The target is a CYTH domain-containing protein from Candidatus Saccharibacteria, and the sequence used here may cover only one domain of it. The site is a largely helical surface bordered by a strand and loops, and the binder is an 88-residue minibinder.

Target sequence: MSSESVKDIEVELRTYDVDGDALRATLRTLGAVSLGELVFKRAVLDVYPADPNKWIRVRSNGIETTLAVKQRGTATEMDGEIEERVESFETTLQLLASLGFEPRSVQESRSDIYTIDGTEVSIDTWPGLKELLEIEAKDTHASVGERTATIYKVAEKLGIPVEALTTESIEQRYMDTLGIDVKTTSLTFDTL

Starting binder: GKSRLEEAKELLEEMAREADPGTPIEIVIEEEKDSPALKRILGGEEEEELDEEDERQLEGLLDVLEFHFGKDDPRVQRLKQLIEEGRQ

Predicted complex (target, then binder):
């Protein structure tokens, strides 16, 4: 038996520009379990003095919020992260602002999350985009083909044709449809 | 000449080249073309035994190909034939 490195590849597919209310109705009819809606917020800030290899991140999923300092690895150092749970996204940003740190960008999104047939299915709302669907196969012990087939079967139940399923990232979608570089542009519902 | 495993990999690579960018088919094929299940059934071993995990892996691959290219695609049909012959 040859020794081969097992590569753990996430299998998640997206359909952009969906009718979210129709999908919610279909998910309920199919008996999918609702996990509720999460509100995501993310802010990235420069450190002082400026360092291209280090940044501050505050993020919230609506349940918990974290503050981190991230370090990009170099030829002699590994990637690094110091992370702490904090109570509030908004208050943490106010604290950082009082210390002289302002966000380069802030990003918001919402996900309405369901589980069905071993998958996590979410209907996501991002500023400036129509609702989108994500289906992620959760069984990491299954092969990539098995996980993909599972996603296809769930998509079929939802009335989503195979050609509408894509690996295109949200970042790429923003660039392709709105000409927005998400790394340098805030994505907030007030502004888009 | 060409072995069953070599022919199967060529079919998979041809189908991957045909896939539109941004579809999962290229990723699935790249991960599965060298899979233990294909090597075991088509790799020239005299022993033809597959376990349940191998069967699920092969079924998953074939399901994806059928969803994307259709059941009647001649390459999908040939791949299924190669796998069946390897089970003999």
């Amino acid at each position: 038996m040859s020794s081969e490195s097992v590569k753990d590849i996430e299998v998640e597919l997206r359909t952009y520009d969906v009718d979210g209310d129709a999908l919610r109705a279909t998910l309920r009819t199919l008996g999918a379990v609702s996990l509720g809606e999460l509100v995501f917020k993310r802010a990235v800030l420069d450190v002082y003095p400026a360092d291209p290899n280090k940044w501050i991140r505050v993020r919230s999923n609506g349940i918990e919020t974290t503050l981190a300092v991230k370090q990009r690895g170099t030829a002699t150092e590994m990637d690094g992260e110091i992370e702490e749970r904090v109570e509030s996204f908004e208050t943490t940003l106010q604290l950082l602002a009082s210390l002289g740190f302002e966000p380069r960008s802030v990003q918001e999104s919402r996900s309405d999350i369901y589980t069905i047939d071993g998958t996590e299915v979410s209907i996501d709302t991002w500023p400036g985009l129509k609702e989108l669907l994500e289906i992620e196969a959760k069984d990491t012990h299954a092969s990539v083909g098995e996980r993909t087939a599972t996603i296809y079967k769930v998509a079929e139940k939802l009335g989503i044709p195979v050609e509408a399923l894509t690996t295109e990232s949200i970042e790429q979608r923003y660039m392709d449809t709105l000409g927005i570089d998400v790394k340098t542009t805030s994505l907030t519902f007030d502004t888009l | 000449g060409k072995s069953r495993l070599e022919e199967a990999k060529e079919l998979l690579e041809e189908m991957a080249r045909e896939a539109d960018p941004g579809t999962p088919i290229e990723i699935v094929i790249e991960e599965e073309k060298d899979s233990p299940a294909l090597k075991r059934i088509l790799g020239g071993e005299e022993e033809e035994e597959l376990d349940e995990e191998d069967e699920r892996q092969l079924e998953g691959l074939l399901d994806v190909l059928e969803f994307h290219f259709g059941k009647d695609d001649p390459r999908v049909q040939r791949l299924k034939q190669l796998i069946e012959e390897g089970r003999q």

Initially, the binder's second and fourth helices lie against the target helix bearing G145, T148, A149 and Y152, while a binder loop reaches target T167. All structures and binding outcomes described here are computed, and none has been checked by experiment.

The first variant carries the binder mutation G22→N, and the predicted outcome is a large gain of affinity. The glycine backbone already hydrogen-bonds to target T167; with asparagine, the backbone also bonds to target T166 and pairs with the main chain of T167. Asparagine, being less flexible, may steady the loop in a suitable shape. The mutation is kept.

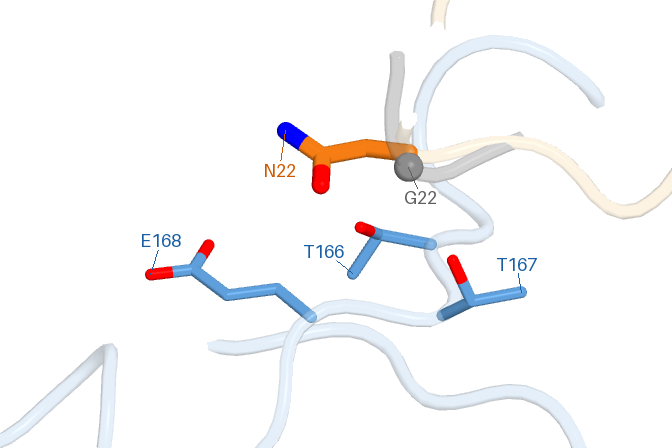
G22→N beside target T166, T167 and E168, with the old side chain in gray, the new in orange and target residues in blue. The close-ups each come from a single predicted structure, whose polar contacts are dashed; the discussion ignores those that don't recur across predictions.

If the binder takes on D63→A, its predicted engagement with the target is preserved. This fourth-helix position gives up a salt bridge to target K153 for a glancing contact with target A149, suggesting that the bridge contributes little. D63 stays.

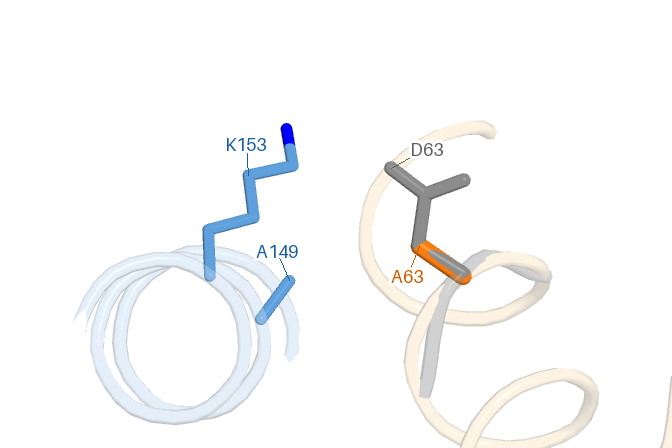
D63→A with target A149 and K153.

Applied to the binder's loop, T23→S is predicted to be neutral for binding. Either residue only grazes target T167, although binder P24 stops resting against it. The threonine methyl group seems dispensable, and the mutation is not retained.

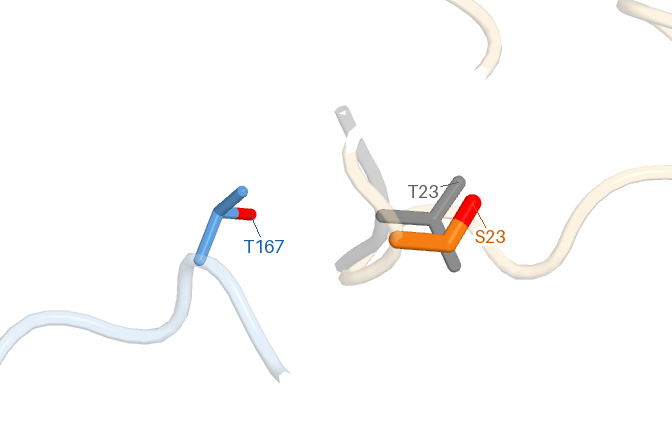
T23→S with target T167.

Once P21→I is introduced, the binder is expected to bind far more loosely. The proline makes only marginal contact with target T167, yet the variant cannot be placed reliably on the target. The proline ring may help shape the loop, and it remains.

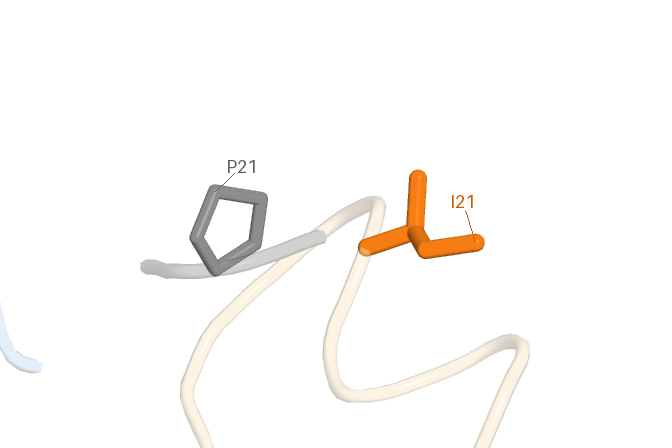
P21→I, with the variant laid onto the earlier design's pose.

For T23→V, the predicted outcome is a large loss of affinity. Threonine's faint contact with target T167 gives way to no dependable binding arrangement. Since valine is similar in size and serine is tolerated, the loop plausibly needs a hydroxyl group here. The variant is dropped.

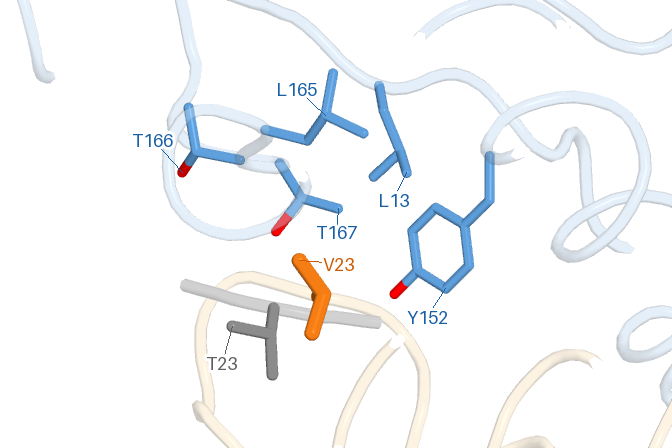
T23→V with target L13, Y152 and L165 to T167.

If the fourth helix takes on Q57→R, engagement is predicted to be enhanced. Both side chains lie against target S143, and binder E32 loses its hydrogen bonds to target S143 and the G145 backbone, so the contacts do not explain the gain. Attraction to the nearby acidic E146 of the target is one possibility. This variant, which also carries N22, becomes the best design so far.

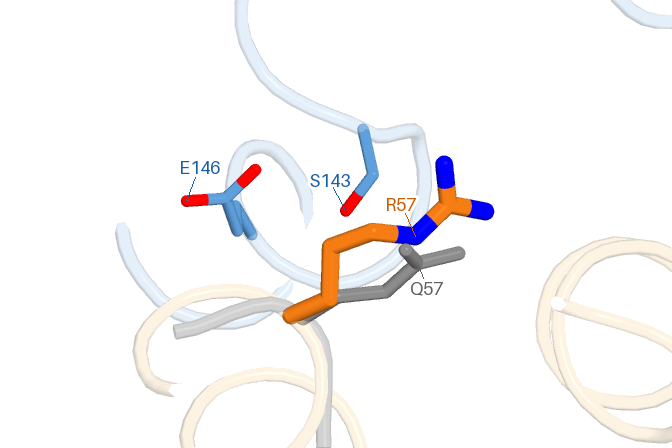
Q57→R with target S143 and E146.

Applied to the second helix, I25→Y/V28→L/E31→Y is predicted to be strongly detrimental. Position 25 still only brushes target Y152, leucine 28 keeps target V144 and G145 but loses T148, and tyrosine 31 extends from target V6 to I9 and V144. New contacts form elsewhere, but binder P24 leaves target T148, and binder D63 and F67 leave target K153. The bulkier helix face may shift the binder, though no single mutation can be blamed. None is kept.

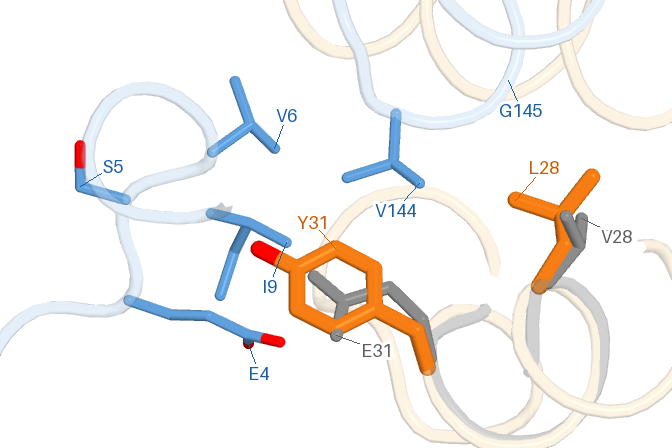
E31→Y and V28→L near target V6, I9, V144 and G145, with the old binder laid onto the new pose.

With L38→F in place, the binder is expected to bind as before. Neither residue at this third-helix position makes lasting contact with the target, and the loss of binder V28's contact with target V144 has little apparent cost. L38 stays.

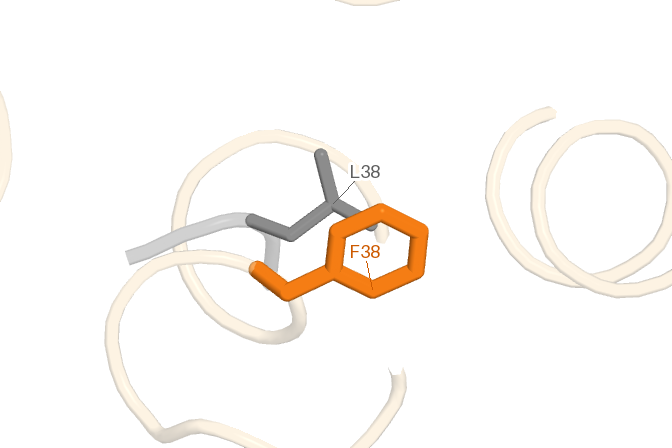
L38→F in the binder, with no target residue near enough to draw.

For T23→S/P24→L/E32→D, the predicted outcome is a gain of affinity. In the second helix, leucine 24 keeps the proline's contacts with target L13 and T148 and adds T167. Serine 23 still grazes target T167, while the shorter aspartate 32 withdraws from light contact with target S143 and G145. Binder E31 gains a hydrogen bond to the target's V144 backbone, although other contacts lapse, including that of binder N22 with target T166. Fuller nonpolar packing by leucine is a plausible cause, but no variant isolates it. All three mutations join the best design so far.

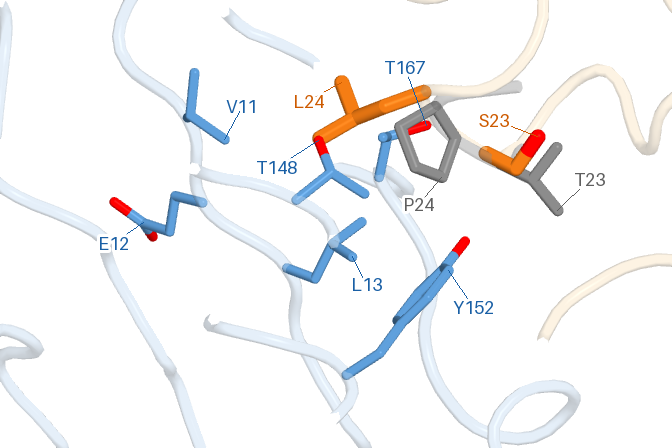
P24→L and T23→S with target residues including L13, T148 and T167.

If this design takes on S23→V/R56→V/D63→N, its predicted engagement is severely impaired. Binder R56 and D63 previously formed salt bridges with target E146 and K153; now no credible complex emerges. The earlier result for valine at position 23 makes it a suspect, although removing both charges may contribute. The set is discarded.

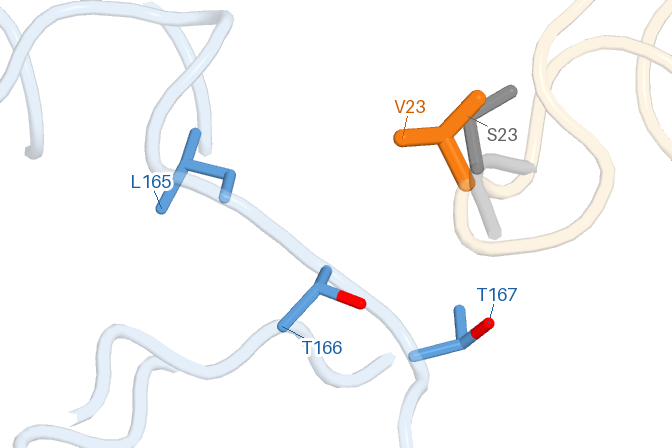
S23→V with target L165, T166 and T167.

Applied to the fourth helix, H68→Y is predicted to be neutral. Both rings merely skim target Y152 and V162, so the larger one apparently finds no extra surface to cover. Contacts gained elsewhere, including the restored bond from binder N22 to target T166, bring no clear benefit, and H68 remains.

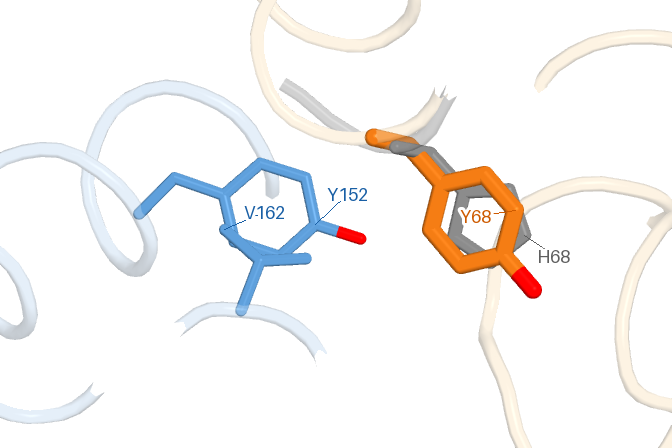
H68→Y with target Y152 and V162.

Once V64→S is made, modelled binding is much as before. Valine, in the fourth helix, sits against target G145, T148, A149 and Y152. Serine keeps the T148 contact and hydrogen-bonds to the target backbone at G145 and A149, which may offset the lost packing. Valine is retained.

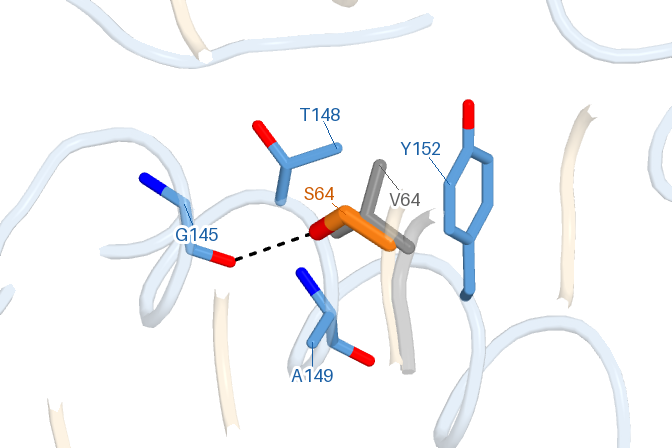
V64→S with target G145, T148, A149 and Y152.

For R56→Y/R57→L/F67→Y, the predicted outcome is a large loss of affinity. Position 56 loses its salt bridge to target E146, and position 57 leaves target S143, though it also escapes the like charge of target K7. Tyrosine 67 keeps the ring against target Y152, K153 and V162 and hydrogen-bonds to E156. Removing both arginines near an acidic residue seems the likelier cause, but the effects are not separated. The variant is set aside.

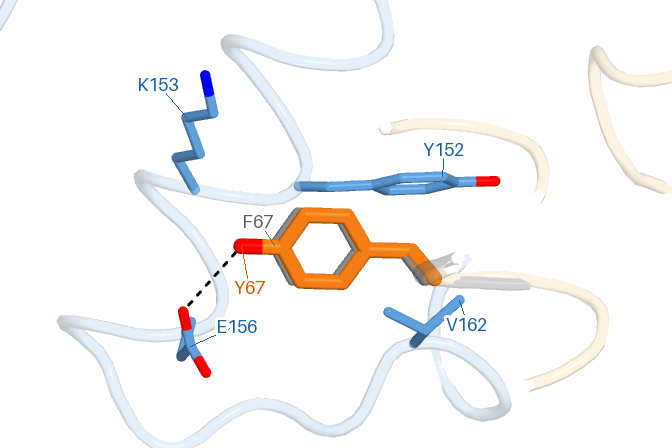
F67→Y with target Y152, K153, E156 and V162.

If the binder takes on G60→E, engagement is expected to be greatly impaired. This fourth-helix glycine lightly touches target G145, E146 and A149, whereas the glutamate variant has no reliable placement. A long acidic side chain probably crowds the target helix and may repel its E146. Glycine stays.

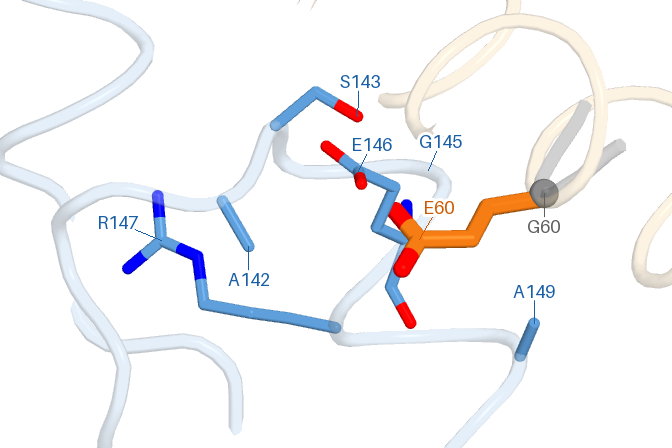
G60→E laid onto the earlier design's pose, with target residues including G145, E146 and A149.

Applied together, E31→D/R56→K/G60→A are predicted to be highly detrimental. Aspartate 31 retains target V6 but loses V144, lysine 56 fails to keep the salt bridge to target E146, and alanine 60 presses against that glutamate. Binder N22 and L24 also lose their hold on target T167. Shorter side chains at 31 and 56, or added bulk at 60, could each displace the binder. None is carried forward.

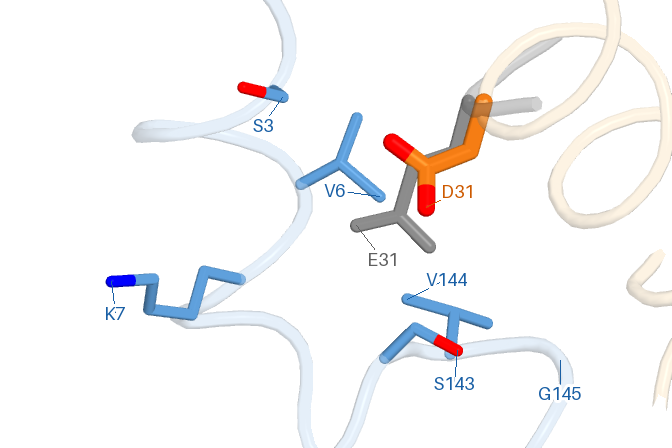
E31→D with target residues including V6, K7 and V144.

Once I27→M is introduced, the binder is predicted to bind about as tightly as before. This second-helix side chain moves from target I9 to V144, apparently an even exchange of nonpolar contacts. I27 is kept.

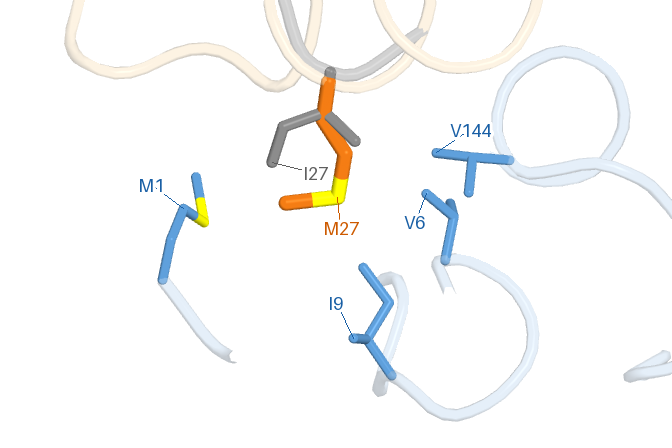
I27→M with target M1, V6, I9 and V144.

The best design overall carries G22→N/T23→S/P24→L/E32→D/Q57→R. It is predicted to bind far better than the starting binder, with a confidently modelled interface.

Final binder: GKSRLEEAKELLEEMAREADPNSLIEIVIEEDKDSPALKRILGGEEEEELDEEDERRLEGLLDVLEFHFGKDDPRVQRLKQLIEEGRQ

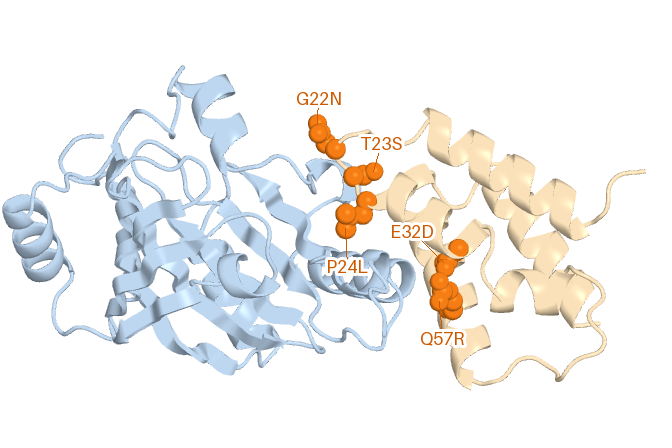
The final complex, with the target in pale blue, the binder in pale orange and side chains that differ from the start as orange spheres.

Against this target, the predictions favor a binder loop whose backbone pairs with target T167, with proline at 21, asparagine at 22 and serine or threonine at 23. In the favored design, nonpolar binder residues L24, I25, I27, V28, V64 and F67 cover the target helix from V144 to E156 and the neighboring I9, L13 and V162, while binder E31 reaches the V144 backbone. The predictions also favor arginine at binder position 57 and glycine at 60, and, less certainly, arginine at 56 opposite target E146.

Methionine at binder position 27, alanine at 63, serine at 64 and tyrosine at 68 are each tolerated without predicted gain. The changes to avoid are isoleucine at 21, valine at 23 and glutamate at 60, all at positions that scarcely contact the target. On the evidence of combined mutations only, the predictions also disfavor a bulkier second-helix face and the removal of both arginines.